# A nanobody against bacterial holo-[acyl-carrier-protein] synthase

The target was bacterial holo-[acyl-carrier-protein] synthase, the enzyme that attaches the phosphopantetheine arm to acyl carrier protein. The site was mostly helical, with a loop and a little strand alongside, and mixed charged with hydrophobic side chains.

Target sequence: MIRGIGIDIIEVARIEANIHKYGQKFLDKVFTEEEQKYCQSFRQSSKNFAGRFAAKEAVVKALGTGLTGGLSWTDLAILNNEQGKPYLALTDTFKKHFKNPLIHISISHCQEYATATAIWEE

Starting nanobody: QVQLQESGGGLVQPGGSLRLSCAASGFTLSNDIMSWVRQAPGEGREWVSFINPRRGKAYYADSVKGRFTIARDNVKNTLYLLMDSLKSDDTAVYYCAKLGRDHLKMNFDYWGQGTQVTVSS

Structure prediction before any mutation:
Amino acid sequence: MIRGIGIDIIEVARIEANIHKYGQKFLDKVFTEEEQKYCQSFRQSSKNFAGRFAAKEAVVKALGTGLTGGLSWTDLAILNNEQGKPYLALTDTFKKHFKNPLIHISISHCQEYATATAIWEE
Amino acid sequence: QVQLQESGGGLVQPGGSLRLSCAASGFTLSNDIMSWVRQAPGEGREWVSFINPRRGKAYYADSVKGRFTIARDNVKNTLYLLMDSLKSDDTAVYYCAKLGRDHLKMNFDYWGQGTQVTVSS
Repeated sequence: MIRGIGIDIIEVARIEANIHKYGQKFLDKVFTEEEQKYCQSFRQSSKNFAGRFAAKEAVVKALGTGLTGGLSWTDLAILNNEQGKPYLALTDTFKKHFKNPLIHISISHCQEYATATAIWEE
Repeated sequence: QVQLQESGGGLVQPGGSLRLSCAASGFTLSNDIMSWVRQAPGEGREWVSFINPRRGKAYYADSVKGRFTIARDNVKNTLYLLMDSLKSDDTAVYYCAKLGRDHLKMNFDYWGQGTQVTVSS
């Protein structure tokens, strides 16, 4: 049974502008160290960051409550398997708060935009 | 009611050390990103240091890197700034601030009243 659906779309340029203006402070607010290392392995990393941003926003929208109860944006991570396929990783704090949620994500981007969907199941 | 109360400022000689404290009430420090921001007379605000509870490393402005250390005590719900090798350029009002949770915005939700640090020349 689907408990929630979230979608987000973001301009890659907005992520790029925040990285330019705020640098590491912005990255450390939103992205885990592992996410940063992966994205920064690409010369034009803003697209990868934008996809992760959209995915995190989509997850939070699917949950419907925002980030509450001492959760932070870095309690969600979009990681990549050995084939490069993205998947959602959650901290124990996040899992405890939402009682081990089952969440599926999908990410797409083009030159100017990144978008993601999230489906929260029972 | 969220409150941030700084203390530990004062007059110090160049090369000296100070420890600033920021007592937090109305929220749990370990759940939010905390910062030290300073403002010298007639100057804009400078982001001195930044700590995310989920990361092992803190951010420091280039002007203070290697001299200042941000730390927190989750039991006392208190944020610290340990300042060593102080210079006259470090003279400013130092504010403790809580970063807002909107992930596109880098604005502070709450500020302390500030504590004056003066490094005599």

All structures and outcomes came from computation, with no experimental measurement. Residues are numbered sequentially along each chain, without an antibody scheme.

## The aromatic patch and the Asp75 edge

The first variant had tryptophan in place of His103, a CDR3 residue that lay against the target's Phe53 and Trp73. Computed binding went down sharply. No reliable pose emerged, possibly because an indole was too large for this spot.

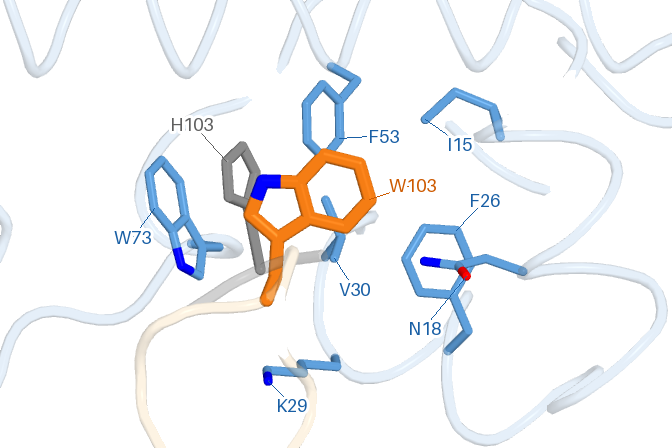
Tryptophan (orange) in place of His103 (gray), laid onto the earlier pose, with target residues including Phe53 and Trp73 in blue. The close-ups each come from a single predicted structure, whose polar contacts are dashed; some don't hold up in repeat predictions, and the text doesn't count them.

In CDR2, Arg54 formed a salt bridge with the target's Asp75, touched Thr74 and hydrogen-bonded to the Gly70 backbone. With leucine in its place, the design was inferior by the score. Its placement was uncertain, but leucine could have supplied neither polar interaction.

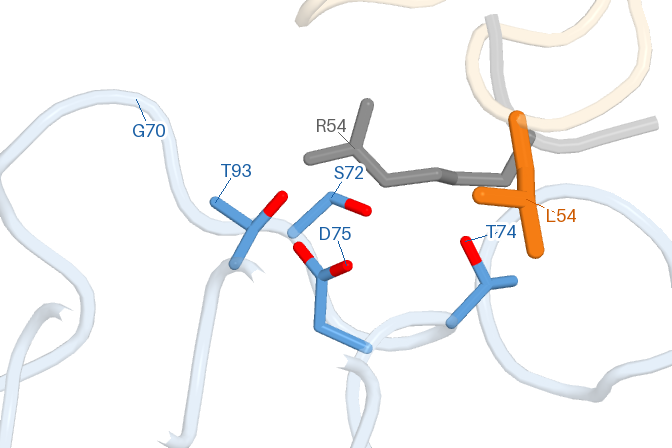
Leucine in place of Arg54, near target Gly70, Thr74 and Asp75.

Glutamate in place of His103 changed the residue facing target Phe53 and Trp73 again. This was expected to reduce affinity. There was no dependable pose to inspect, though a carboxylate would plausibly be uncomfortable between those rings and the target's Glu57.

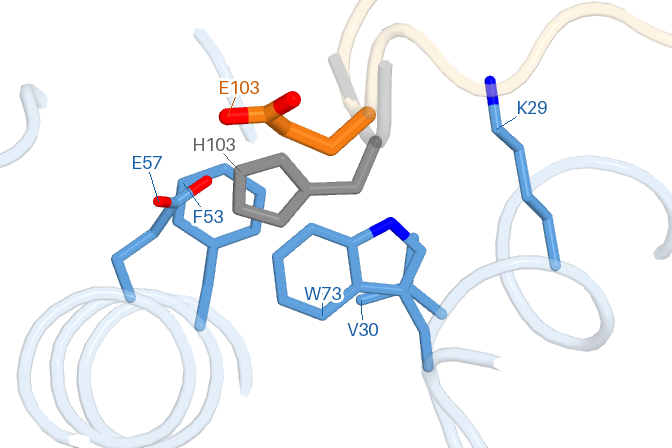
Glutamate in place of His103, near target Phe53, Glu57 and Trp73.

## The helix bearing Lys25, Asp28 and Lys29

Next came phenylalanine in place of Asn52, which hydrogen-bonded from CDR2 to the backbone of target Asp28. The modelled interface improved, and the edit was carried forward. The ring rested on target Lys25, Asp28 and Lys29, whose side-chain carbons probably offered enough packing to repay the lost bond.

Its neighbours adjusted too. The binder's Lys57 gained a salt bridge and Tyr59 a hydrogen bond to target Asp28, while Phe50 and Arg55 stopped packing there. Farther off, Leu104 reached target Ile10 and Arg54 left target Thr74.

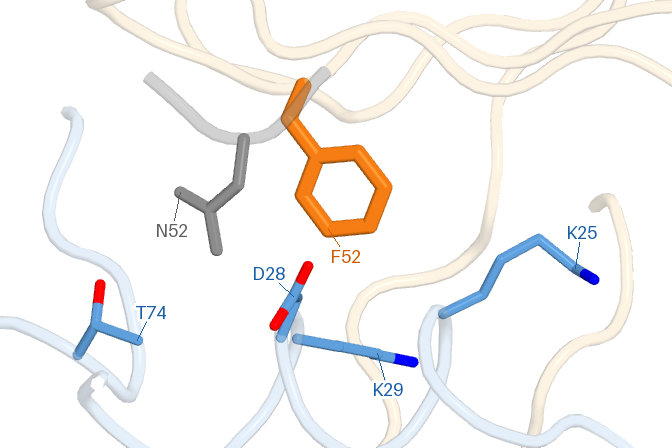
Phenylalanine in place of Asn52, with target Lys25, Asp28 and Lys29.

Leu99 of CDR3 leaned on the target's Lys29. With aspartate in its place, the variant was far inferior by the score and could not be placed with confidence. An acid beside a lysine looks attractive, but nonpolar packing seemingly mattered more here.

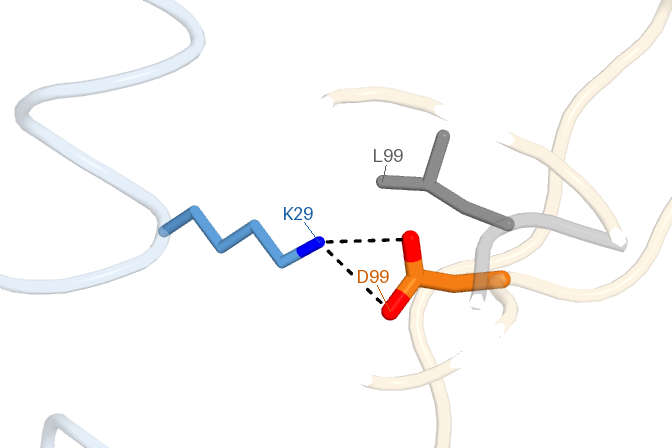
Aspartate in place of Leu99, beside target Lys29.

Glycine was tried in place of Lys57, the binder's salt-bridge partner for target Asp28. Computed binding went down. Glycine made no lasting contact, and Leu104 lost touch with target Ile10. The missing charge pair was the simplest explanation.

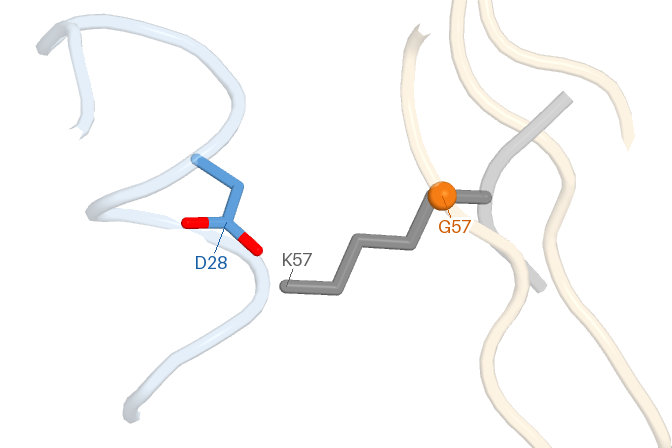
Glycine in place of Lys57, beside target Asp28.

Another variant put leucine in place of Met106, which nestled among the target's Tyr22, Lys25 and Phe26. The modelled interface deteriorated badly, leaving no trustworthy pose. Both residues are hydrophobic, so the fit may have depended on methionine's flexible, unbranched shape.

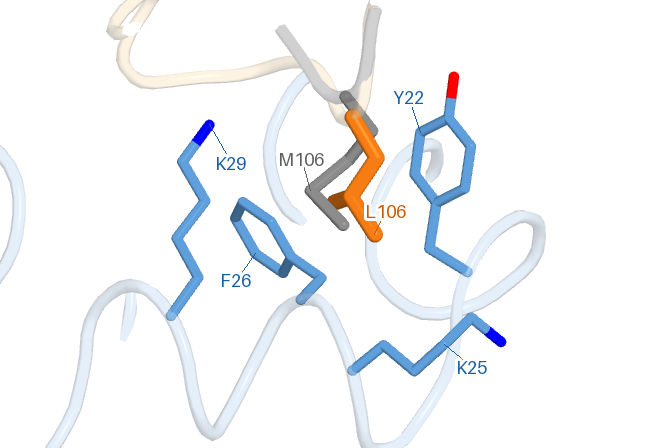
Leucine in place of Met106, among target Tyr22, Lys25, Phe26 and Lys29.

## The loop from Leu67 to Ser72

In the best design so far, Arg101 of CDR3 hydrogen-bonded to the backbone of target Leu67. Glutamate in its place was expected to reduce affinity greatly. The pose was unresolved, but backbone carbonyls that accept bonds from arginine would probably repel a carboxylate.

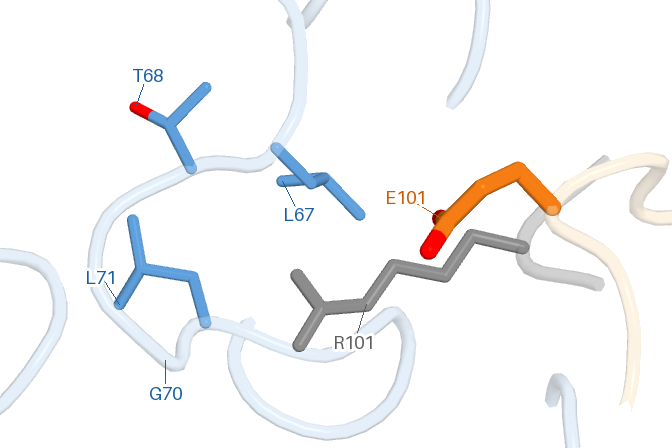
Glutamate in place of Arg101, near target Leu67, Gly70 and Leu71.

Two edits then came together: leucine in place of Arg101, the partner of target Leu67, and valine in place of Leu104, which touched target Ile10 and Phe53 and bonded through its backbone to Asn18. Computed binding fell steeply. With no credible pose, the cost could have come from lost hydrogen bonding, shorter hydrophobic reach or both.

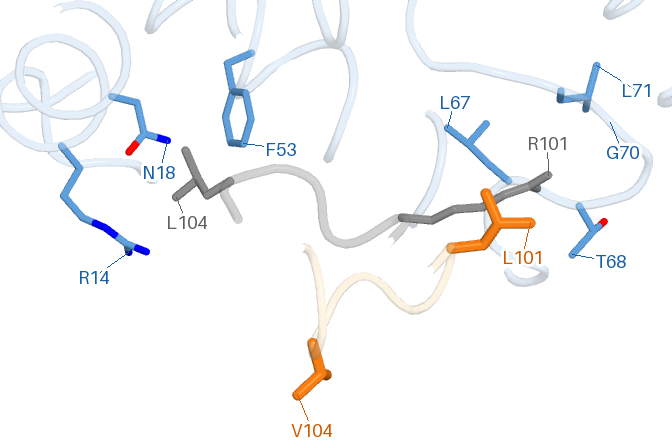
Leucine in place of Arg101 and valine in place of Leu104, laid onto the earlier pose, with target Asn18, Phe53, Leu67 and Leu71.

Asparagine in place of Arg54 was combined with aspartate in place of Arg101. The former arginine had held target Gly70 and Asp75, the latter Leu67. This pair was much inferior by the score and gave no settled pose. Both replacements may have been too short to reach, although their effects could not be separated.

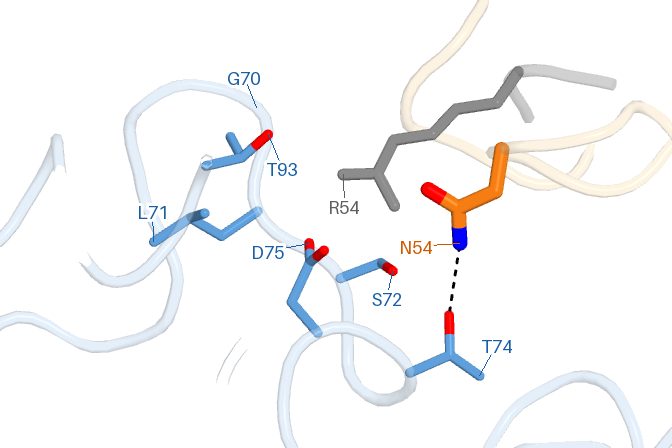
Asparagine in place of Arg54, near target Gly70 and Asp75.

## Lys25, Lys29 and the hollow beside Phe53

The next variant had aspartate in place of Phe50, which lay against target Lys25, and tryptophan in place of Leu104, which contacted target Ile10, Asn18 and Phe53. The modelled interface improved greatly, and both edits entered the best design so far.

Asp50 formed a salt bridge with Lys25. Trp104 kept the backbone bond to Asn18 and spread across target Ile10, Arg14, Ile15, Asn18 and Phe53. Elsewhere, Met106 picked up target Lys29, and His103 ceased packing against target Glu57. Charge pairing and a better-filled hollow were both plausible contributors, but neither edit was made alone.

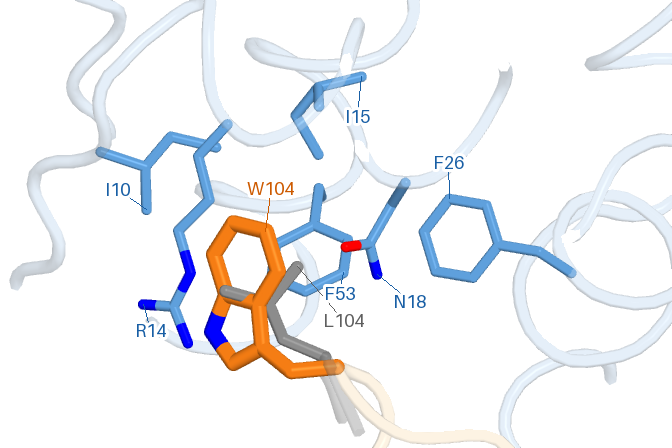
Tryptophan in place of Leu104, with target Ile10, Arg14, Ile15, Asn18 and Phe53.

Phenylalanine in place of Leu99 came with aspartate in place of Lys105. Both original residues engaged target Lys29, the leucine by packing and the lysine through its backbone. Computed binding dropped a long way. Phe99 found no steady partner and Asp105 only grazed Lys29, suggesting that together they loosened the grip on that lysine.

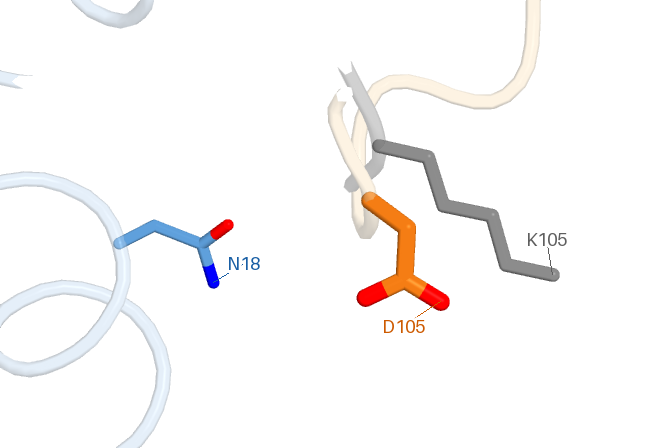
Aspartate in place of Lys105, with target Asn18.

## The CDR2 contacts and the CDR3 tip

Tyrosine in place of Phe52 added a hydroxyl to the ring covering target Lys25, Asp28 and Lys29. Computed binding was essentially unchanged, so phenylalanine stayed. Tyrosine kept the packing and bonded to the Lys25 backbone, perhaps gaining only what it cost to strip water from the hydroxyl.

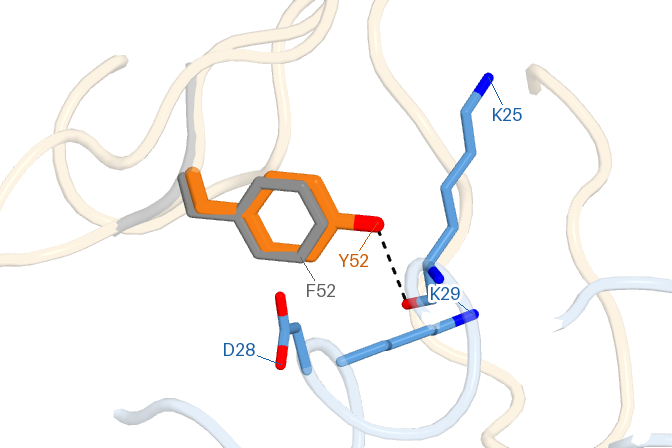
Tyrosine in place of Phe52, with target Lys25, Asp28 and Lys29.

Tryptophan in place of Phe52, over that same helix, was paired with tyrosine in place of His103, which touched target Phe53 and Trp73 and at this stage hydrogen-bonded to Glu57. The modelled interface deteriorated severely, and no convincing pose remained. Either larger ring might have caused crowding.

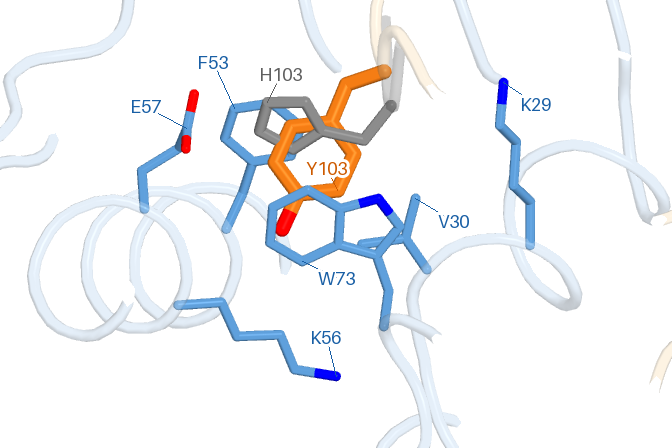
Tyrosine in place of His103, near target Phe53, Glu57 and Trp73.

Arg55 of CDR2 made a salt bridge with target Glu33. Lysine in its place was about equal by the score and was not adopted. It scarcely reached Glu33, which suggested that the bridge contributed little.

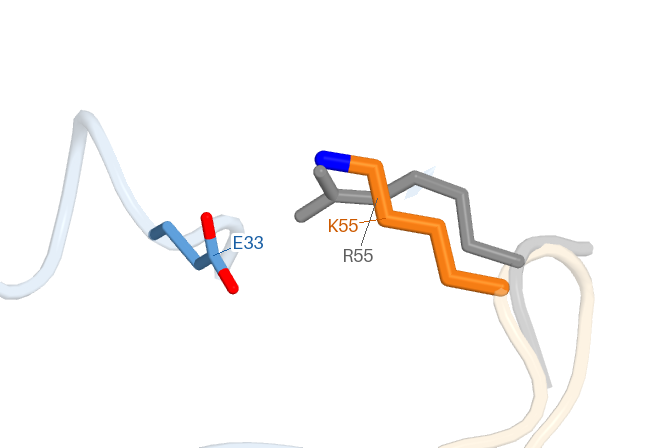
Lysine in place of Arg55, beside target Glu33.

Proline was then put in place of His103, against target Phe53, Trp73 and Glu57. Computed binding went up, and proline was retained. It gave up the Glu57 hydrogen bond but still met both aromatic rings. A compact, nonpolar residue probably suited a space where tryptophan and glutamate had fared poorly, and it may also have stiffened CDR3.

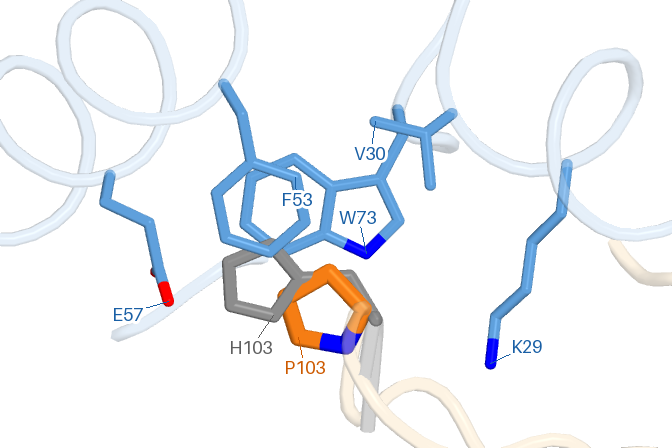
Proline in place of His103, near target Phe53, Glu57 and Trp73.

## The flanks and the Ile10 pocket

Asparagine in place of Tyr59 accompanied leucine in place of Arg101. The tyrosine had touched target Gln24 and bonded to Asp28, while the arginine had bonded to the backbones of target Leu67 and Leu71. The variant was far inferior by the score.

Asn59 made no stable contact. Leu101 kept its backbone bond to target Trp73 but merely rested against Leu67 and Ser72. The binder's Asn31 also lost target Gly70, and Phe52 lost target Lys29. Missing hydrogen bonds at either edited position could have explained the decline.

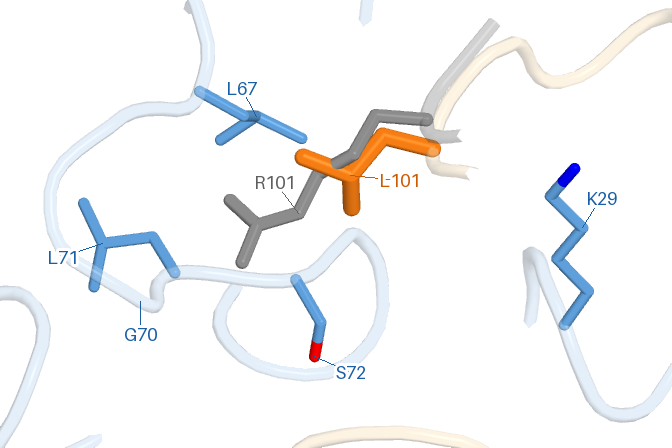
Leucine in place of Arg101, with target Leu67, Leu71 and Ser72.

Threonine in place of Trp104 shrank the side chain spanning target Ile10, Arg14, Ile15, Asn18 and Phe53. The edit was expected to reduce affinity. Threonine kept Arg14, Phe53 and the backbone bond to Asn18 but missed both isoleucines, presumably leaving the hollow underfilled. The binder's Asn31 also lost its bond to target Gly70.

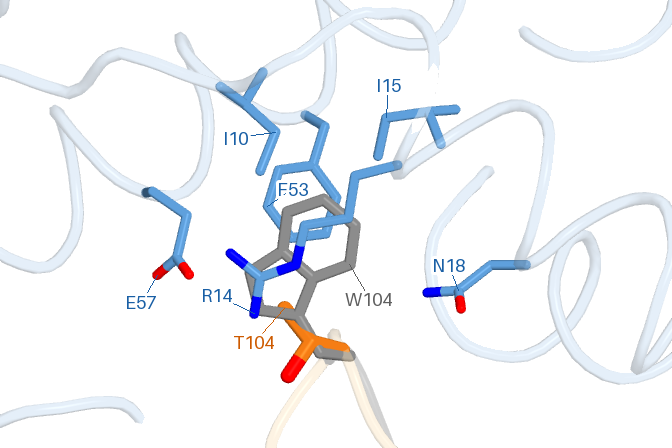
Threonine in place of Trp104, with target Ile10, Arg14, Ile15, Asn18 and Phe53.

## The whole interface

The best design overall carried Asp50, Phe52, Pro103 and Trp104. It was far superior to the start by the score, with a confidently predicted interface.

Final nanobody: QVQLQESGGGLVQPGGSLRLSCAASGFTLSNDIMSWVRQAPGEGREWVSDIFPRRGKAYYADSVKGRFTIARDNVKNTLYLLMDSLKSDDTAVYYCAKLGRDPWKMNFDYWGQGTQVTVSS

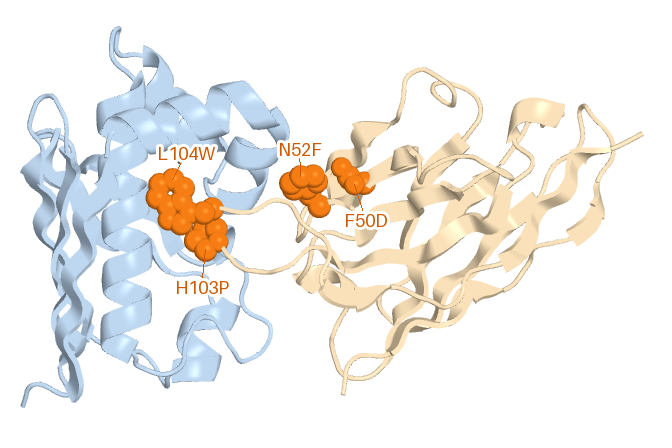
The final complex, with the target pale blue, the binder pale orange and side chains that differ from the start as orange spheres.

In CDR3, the predictions favored hydrophobic side chains matched to their spaces: a large aromatic at 104 reaching target Ile10 and Ile15, a compact proline at 103 against Phe53 and Trp73, methionine at 106 beside Tyr22 and Phe26, and leucine at 99 on Lys29. They also favored arginine at 101, donating hydrogen bonds to the target's loop backbone.

In CDR2, they favored phenylalanine or tyrosine at 52, surrounded by complementary charges: Arg54 for target Asp75, Lys57 for Asp28 and, less certainly because it was never tested alone, Asp50 for Lys25. Position 55 accepted either arginine or lysine. By these predictions, the things to avoid were extra bulk at 103, acids at 99, 101 or 103, leucine at 106, a small residue at 104, and removal of the basic side chains at 54 or 57.